The target was a bacterial ASCH domain-containing protein, or possibly one domain of it: MSSLLDTLAQERLLKDRDDAAELVRPGEPPHVSLLRLCDAGLLQGGLSVAYGVRPDELMGPLTTAMGGPARNLKVVDVRERPVLELHVQAGDVTEKWEVEDLSVLVHNLNDLYRDAPDARAIAELGEWEDALQLWCVDKRTLQRFARQPFFAPRNARDLRSRTGD

The starting binder was a nanobody (VHH), numbered sequentially along the chain: QVQLVESGGGLVQAGGSLRLSCAASGIIFDMASMAWYRQDPGKQRALVARINSYGLKVYDDSVKGRFTISRDNAKNTVHLQMNSLKPEDTAVYYCNAFDPGLFETYWGQGTQVTVSS

In silico complex, binder last:
């Protein structure tokens, strides 16, 4: 198996290999190294979302990072009671999203653009240093990395087990 | 390994109803986006209806008001209630699952729906 840094470098997903090598720690789990790299701004497509950022405020940064048709997604209304509800318009499609947490937002964005070849997908890496670490990458890259042990333990368990464990 | 098994297809007269079912195994069903696609001979599969894990439903314009998608997370099944069927609804219907964590798509083997005049 390639190391985390070798894999990331081969995929051109590190901003600086030497800085990344100095940051990661010997013997730490690969998923912890990935969180650390994302928080340090060393992942291409990494987004560190500070604690307390509202879902509607995150739409712009996320859709910009996704690129392609996602750049044209519009939040046309925000309703705050009884739950946060975003009214989104993607071309001729209008949807109402009840966004109870950021994971719902990420899932809906990935689903909406699942078939758009020039839109990236958003991976939830996990929480680190009071921020949610997100990683916006090409869909094929995400699919390849889903099989690697360096994903977060939750993601790695889900990705390695297909029986509903 | 992921398996999607469709049932409920068949021959029906125009104006009739069918209920398609899809049983899923080998996925974390509660997190999956489930869908029904149709395929006409010589064409690519086209979305008919989708239901994500949070209950958001999307329909093709041609079936709005006639078809209803639903899911049963306790039984790991997704259903398509097809009412007011037209001959134009004749196609092979496929169950589809999308795992947003893996960003992977899975397909069933398809079930034939034939609507006669």
């Amino acid at each position: 198996m390639s190391s985390l840094l070798d894999t990331l470098a081969q995929e051109r997903l590190l901003k600086d290999r030497d800085d990344a090598a100095e940051l990661v720690r010997p013997g730490e789990p690969p998923h912890v190294s990935l969180l650390r790299l994302c928080d340090a701004g060393l992942l291409q497509g990494g987004l560190s979302v500070a604690y307390g950022v509202r879902p509607d405020e995150l739409m712009g940064p996320l859709t910009t990072a996704m690129g392609g048709p996602a750049r044209n997604l519009k939040v046309v209304d925000v309703r705050e009671r009884p739950v946060l509800e975003l009214h989104v318009q993607a071309g001729d499609v209008t949807e109402k999203w009840e966004v109870e947490d950021l994971s719902v937002l990420v899932h809906n964005l990935n689903d909406l653009y699942r078939d758009a070849p020039d839109a990236r997908a958003i991976a939830e890496l996990g929480e680190w240093e009071d921020a949610l670490q997100l990683w916006c990458v090409d869909k094929r890259t995400l699919q390849r990395f889903a099989r690697q042990p360096f994903f977060a333990p939750r993601n790695a368990r889900d990705l390695r087990s297909r029986t509903g464990d | 390994q992921v398996q999607l098994v469709e049932s409920g297809g068949g021959l029906v007269q125009a104006g009739g109803s069918l209920r398609l079912s899809c049983a899923a195994s080998g996925i974390i069903f509660d997190m999956a986006s489930m869908a029904w696609y149709r395929q006409d001979p010589g064409k690519q599969r086209a979305l008919v209806a989708r239901i994500n894990s949070y209950g958001l439903k999307v329909y093709d314009d041609s079936v709005k008001g006639r078809f209803t998608i639903s899911r049963d997370n306790a039984k790991n099944t997704v259903h398509l209630q097809m009412n007011s069927l037209k001959p134009e609804d004749t196609a092979v219907y496929y169950c589809n699952a999308f795992d947003p964590g893996l960003f992977e798509t899975y397909w069933g083997q398809g079930t034939q729906v034939t609507v006669s005049s």

All structures were computed, so every effect on binding is a prediction rather than a measurement.

The first step paired Asn96Arg with Phe103Thr in the binder's CDR3 and gave a large predicted loss against the starting design. Asn96 had hydrogen-bonded to target Arg114, while Phe103 had rested against target Asn110, Arg114, Ala121, Lys139 and Leu142, its backbone bonded to Gln143. The variant could not be placed reliably on the target. Setting one arginine beside another and removing a broad hydrophobic ring were both plausible causes, but their effects could not be separated.

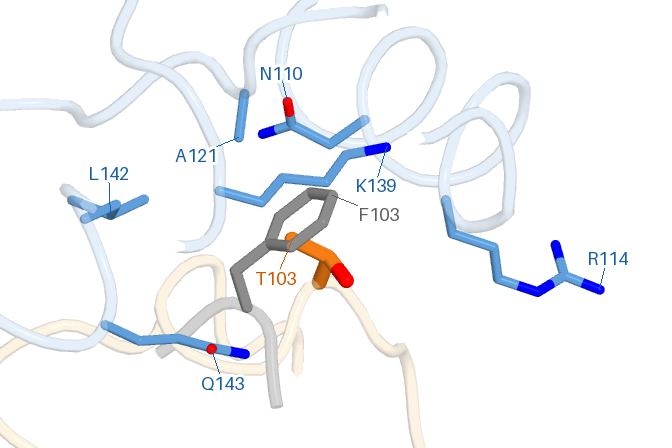
Phe103Thr with target Asn110, Arg114, Ala121 and Leu142, showing the old side chain in gray, the new one in orange and target residues in blue. Throughout, dashed lines are the polar contacts of just the one model drawn; a bond that most other predictions lack is treated as absent in the text.

Phe98Glu, also in CDR3, was predicted to bind far more weakly than the starting design. The phenyl ring had lain against target Asn110 and Arg114, and without it no dependable binding mode emerged. Although glutamate can pair with arginine, it offers little flat surface, and here it may also have been repelled by the target's nearby Asp111 and Asp115.

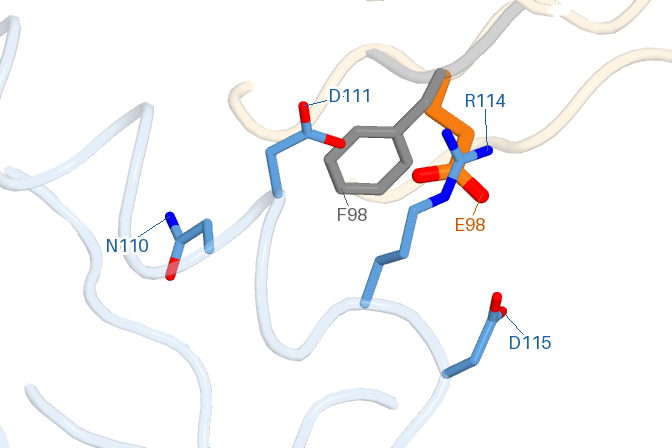
Phe98Glu laid onto the earlier design's pose, with target Asn110, Asp111, Arg114 and Asp115.

With Tyr54Leu in CDR2, predicted affinity was lower, and the starting design remained the current lead. Tyrosine had contacted Val104 and His107 on a target helix and formed a hydrogen bond with the histidine. A leucine side chain cannot make that bond, which may explain the loss, although the variant's placement was too uncertain to confirm it.

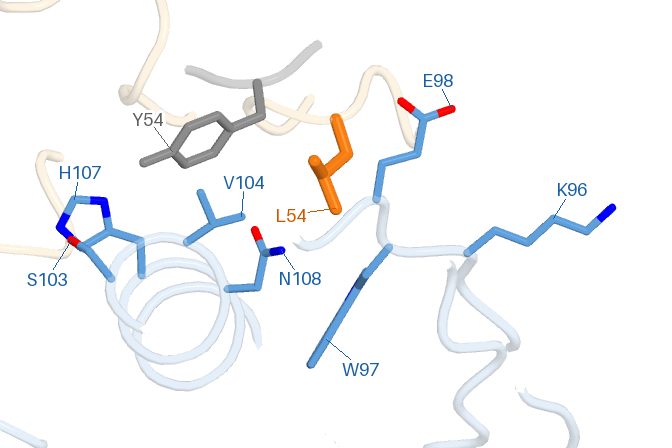
Tyr54Leu beside target Val104, His107 and Asn108.

The neighboring replacement Ser53Gln was predicted to improve binding and was carried forward in the current lead. Both serine and glutamine only grazed target His107, so the contacts at this step did not explain the gain. Glutamine does carry its hydrogen-bonding groups farther from the backbone, which might suit a histidine at the edge of a serine's reach.

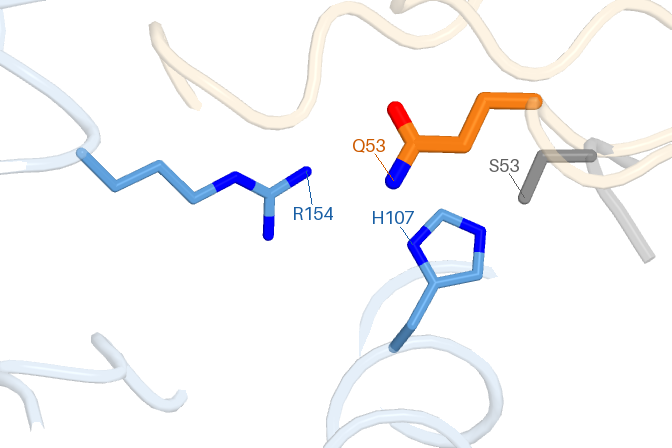
Ser53Gln with target His107 and Arg154.

Arg50Gln in CDR2 and Asn96Gln in CDR3 together produced a large predicted loss. In the current lead, Arg50 formed salt bridges with target Glu95 and Asp111, though it also lay near the like-charged target Arg114, to which binder Asn96 was hydrogen-bonded. The variant had no well-defined position on the target. Any relief of repulsion was presumably outweighed by the missing salt bridges, a poorer fit of the longer amide at position 96, or both.

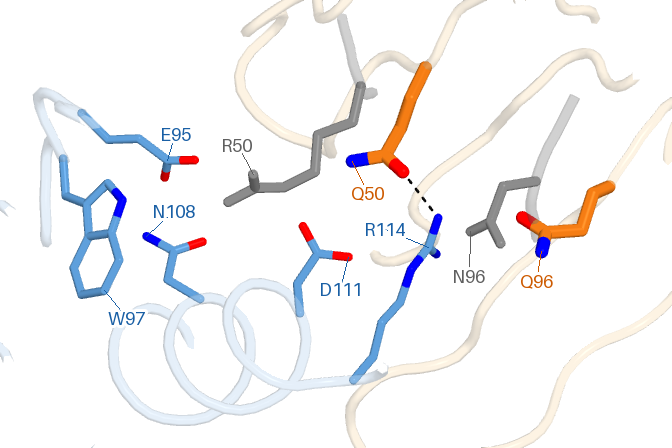
Arg50Gln and Asn96Gln with target Glu95, Asp111 and Arg114.

The next step combined Ile28Trp in CDR1 with Phe98His and was predicted to impair binding severely. Ile28 had touched target Arg162, and Phe98 had covered target Asn110, Asp111 and Arg114. Modeling gave no trustworthy arrangement for the new complex. Tryptophan may have been too bulky, or the smaller, more polar histidine ring a poor substitute for phenylalanine, but neither replacement was tested alone.

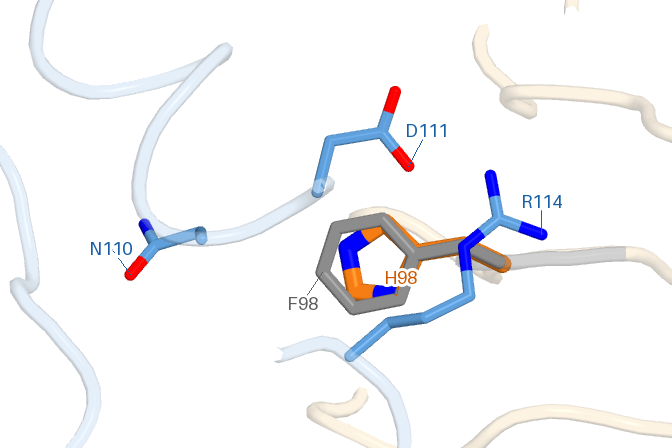
Phe98His superimposed on the earlier design's pose, with target Asn110, Asp111 and Arg114.

Phe103Trp lowered predicted affinity. In the current lead, phenylalanine sat against the nonpolar target residues Ala121, Ala123 and Leu142. Tryptophan kept the backbone hydrogen bond to target Gln143 but left Ala123 and spread onto Asn110, Arg114, Lys139 and Gln143. Elsewhere, binder Gln53 and Leu56 gained contacts, while Phe98 lost its hold on target Asn110 and Asp111. The larger ring thus touched more of the target, apparently at the expense of a neighbor's fit.

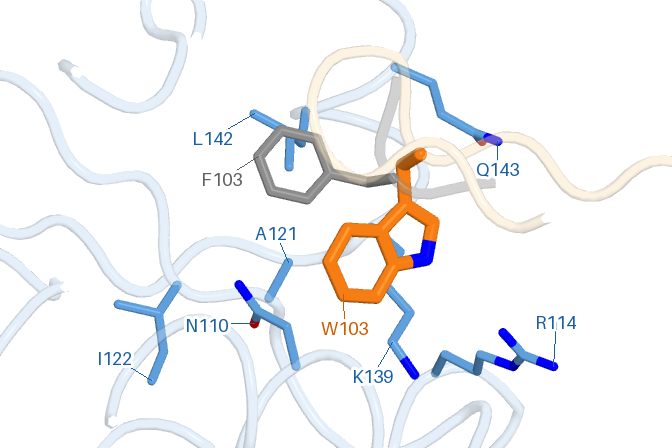
Phe103Trp among target Asn110, Arg114, Ala121, Lys139, Leu142 and Gln143.

A large predicted loss followed Ser33Glu in CDR1. Serine had hydrogen-bonded to target Asp111 and Arg114, with a further bond to Arg114 involving the backbone. The glutamate variant found no convincing orientation. Its longer side chain probably crowded a closely fitted site while bringing a negative charge up against the target's aspartate.

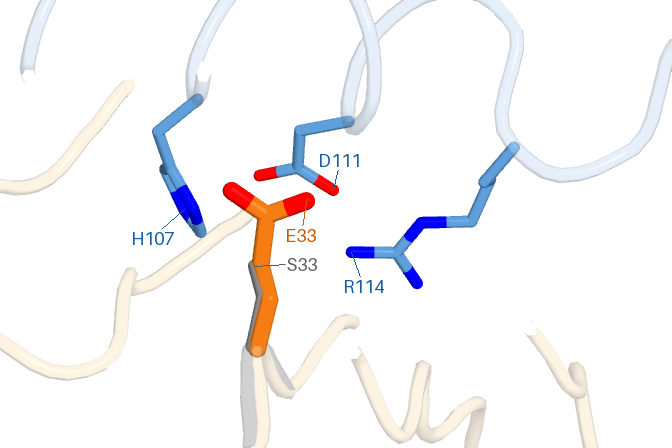
Ser33Glu laid onto the earlier design's pose, with target His107, Asp111 and Arg114.

The CDR2 variant Asn52His was predicted to bind much more weakly. In the current lead, asparagine made only marginal contact with target His107, Asn108 and Asp111, yet the histidine variant could not be modeled in a reliable complex. Such light contacts did not account for the size of the effect. One possibility was that the space beside this helix admitted a small amide but not a ring.

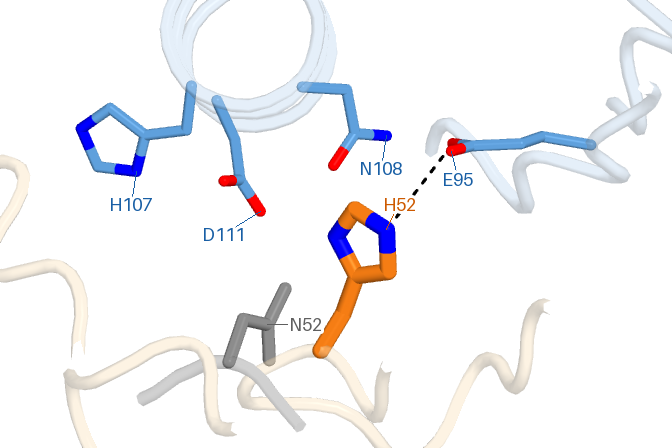
Asn52His near target Glu95, His107, Asn108 and Asp111.

Ser33Thr added just a methyl group, and predicted affinity fell sharply. Threonine kept the hydrogen bond to target Asp111 and pressed against that residue, but the bonds to Arg114 disappeared. Binder Arg50 also lost its salt bridge to target Asp111, and binder Phe98 its contacts with Asn110 and Asp111. New interactions from binder Tyr37 and Leu56 did not compensate. Taken with the glutamate result, this suggested that position 33 had little room for anything larger than serine.

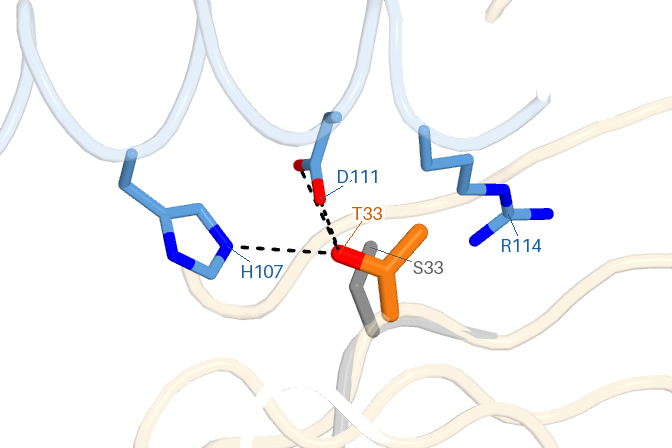
Ser33Thr with target His107, Asp111 and Arg114.

Leu56Val in CDR2 was predicted to impair binding greatly. Leucine had only brushed target Asn108, and valine made equally faint contact with Lys96 and Trp97 on a target strand. Across the interface, binder Leu102 lost contact with target Ala146. These small changes left the result largely unexplained, though valine branches close to the backbone and might have altered the shape of the loop.

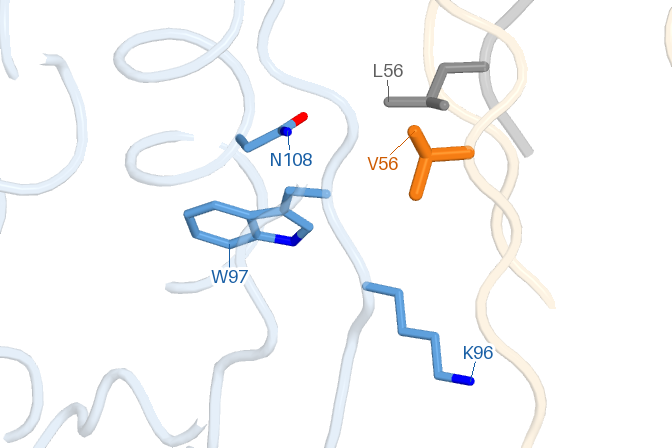
Leu56Val beside target Lys96, Trp97 and Asn108.

Pro100His in CDR3 brought a predicted gain and joined Ser53Gln in the current lead. Proline had leaned on target His107, whereas histidine kept that contact and also reached Asp111. In addition, binder Tyr37 gained a hydrogen bond to target Asp115, and binder Phe103 a contact with target Ile122. A flat, polar ring plausibly suited this polar helix face, adding coverage while preserving what proline had supplied.

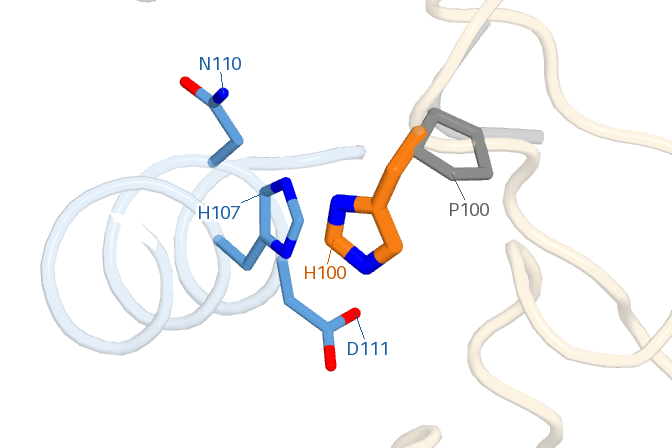
Pro100His with target His107, Asn110 and Asp111.

When Arg50Trp and Tyr54Trp were introduced together, predicted affinity was far lower. Arginine had provided the salt bridges to target Glu95 and Asp111, and tyrosine the contacts with target Val104 and His107, including a hydrogen bond. No credible bound structure was obtained for the variant. Two bulky indoles may have overfilled the space between CDR2 and the target, although either alone could have been responsible.

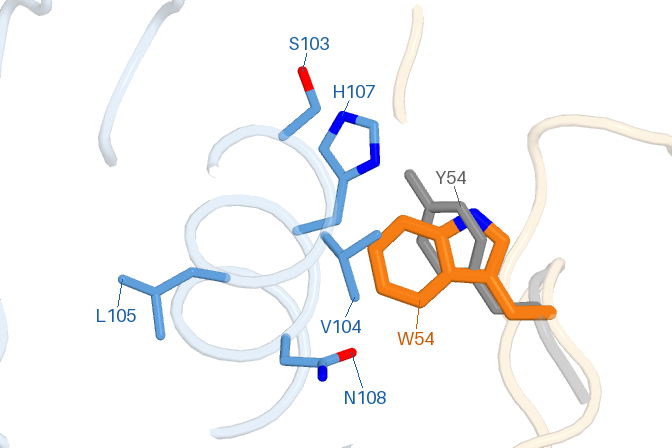
Tyr54Trp superimposed on the earlier design's pose, with target Val104, His107 and Asn108.

Ile28Thr with Arg50Tyr left predicted affinity about the same, and the pair was not kept. Threonine gave up isoleucine's contacts with target Asp158 and Arg162, while tyrosine stayed against target Asp111 without arginine's salt bridges. Binder Phe98 lost some contacts and binder Asp99 its salt bridge to target Arg162, but His100 gained a hydrogen bond to target Asp111 and Tyr37 settled against target Asp115. A positive charge at position 50 therefore seemed dispensable in this setting, perhaps because other interactions made up for it.

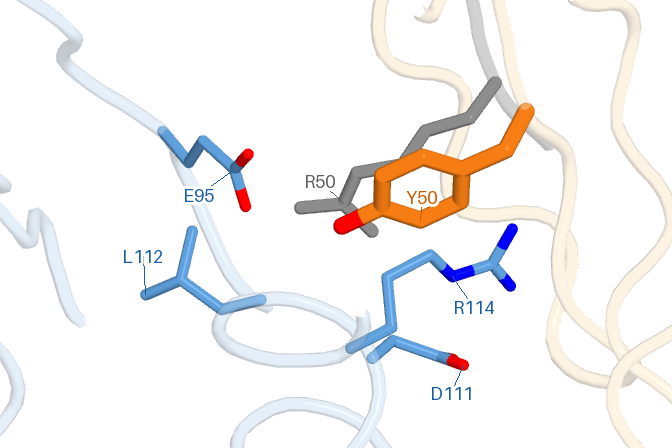
Arg50Tyr with target Glu95, Asp111, Leu112 and Arg114.

Tyr54Asp made no appreciable difference to predicted binding, so the current lead retained tyrosine. Aspartate preserved the contacts with target Val104 and His107, including the hydrogen bond. Elsewhere, gains at binder Ser33, Gln53 and His100 accompanied losses at Ile28, Tyr37 and Asp99. Set beside the leucine result, this suggested that a suitably placed hydrogen-bonding group mattered more at position 54 than hydrophobic bulk.

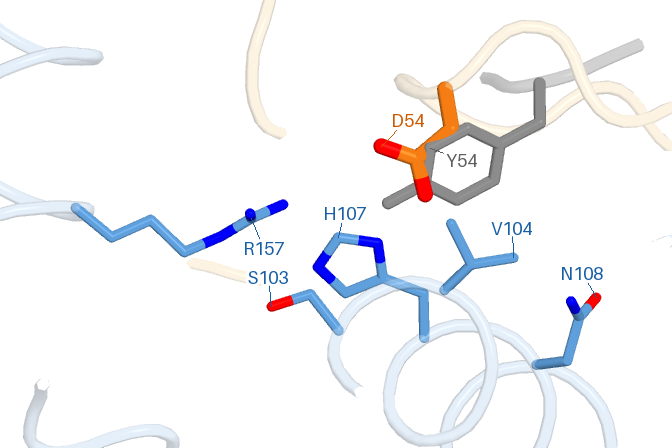
Tyr54Asp beside target Val104, His107, Asn108 and Arg157.

The variant carrying Phe98Tyr and Thr105Ile, both in CDR3, was predicted to bind more tightly and became the current lead. Tyrosine covered target Asn110, Asp111 and Arg114 just as phenylalanine had. Isoleucine fitted against target Arg114 and Asp115, which threonine had scarcely reached, although the bond from binder Tyr37 to Asp115 and the contact from binder Phe103 to target Ile122 were lost. Extra nonpolar surface alongside the arginine was a reasonable explanation, but the gain could be credited only to the pair.

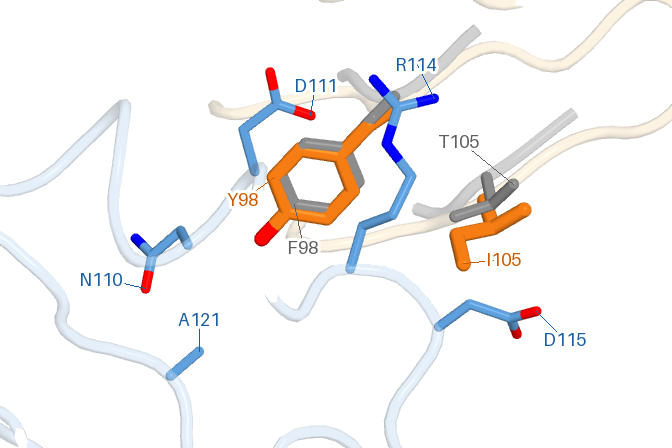
Phe98Tyr and Thr105Ile with target Asn110, Asp111, Arg114 and Asp115.

Combining Val58Tyr in CDR2 with Asn96Thr led to a predicted loss, and neither was adopted. Valine had rested on target Glu95, whereas the longer tyrosine met Val93 instead. Threonine remained only loosely near target Arg114, without asparagine's hydrogen bond. The shorter side chain may have been unable to reach its partner, though the shifted contact at position 58 could also have contributed.

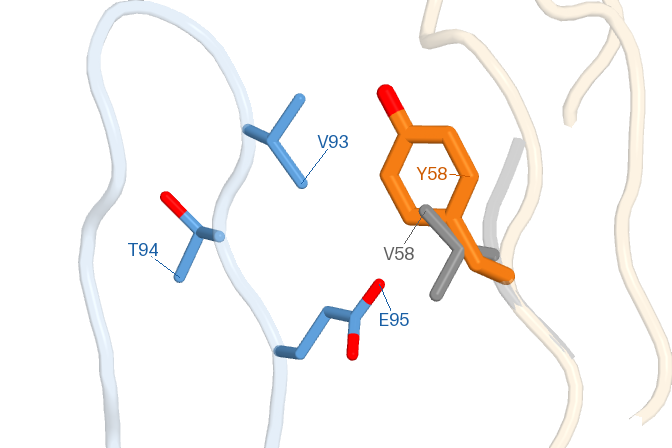
Val58Tyr with target Val93, Thr94 and Glu95.

The best design overall carried Ser53Gln, Phe98Tyr, Pro100His and Thr105Ile. Its interface was modeled with confidence, and it was predicted to bind far more tightly than the starting nanobody: QVQLVESGGGLVQAGGSLRLSCAASGIIFDMASMAWYRQDPGKQRALVARINQYGLKVYDDSVKGRFTISRDNAKNTVHLQMNSLKPEDTAVYYCNAYDHGLFEIYWGQGTQVTVSS

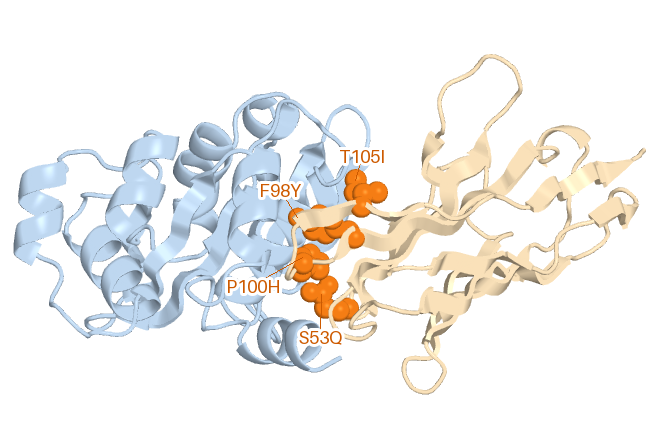
The whole final complex, with the target in pale blue, the binder in pale orange and side chains that differ from the start as orange spheres.

The predictions favored a binder that closely followed the target helix bearing His107, Asn110 and Asp111, along with the adjoining Arg114 and Asp115. On the binder, this meant a small serine at 33 and an asparagine at 96 for hydrogen bonds, a phenylalanine or tyrosine ring at 98, and histidine at 100. Isoleucine at 105 was favored in company with Tyr98. In CDR2, the final model had Asn52 hydrogen-bonded to target Asn108, and both Gln53 and Tyr54 to target His107, with aspartate an acceptable alternative at 54. Binder Arg50 bridged target Glu95 and Asp111, although tyrosine was tolerated there alongside Ile28Thr.

At a second, more hydrophobic patch, the predictions favored binder Phe103 against target Ala123, Leu142, Ala146 and Phe151, with binder Leu102 beside it. Binder Asp99 and Glu104 formed salt bridges with target Arg162 and Arg147, respectively, though neither they nor Leu102 were varied.

The predictions argued against enlarging binder positions 33, 52 or 103, placing glutamate at 33 or 98 near the target's aspartates, using leucine at 54, and shortening Leu56 to valine. Replacements of Asn96 were also disfavored, though always tested in pairs. Overall, predicted affinity rose with replacements that preserved the central contacts and modestly extended the binder's reach.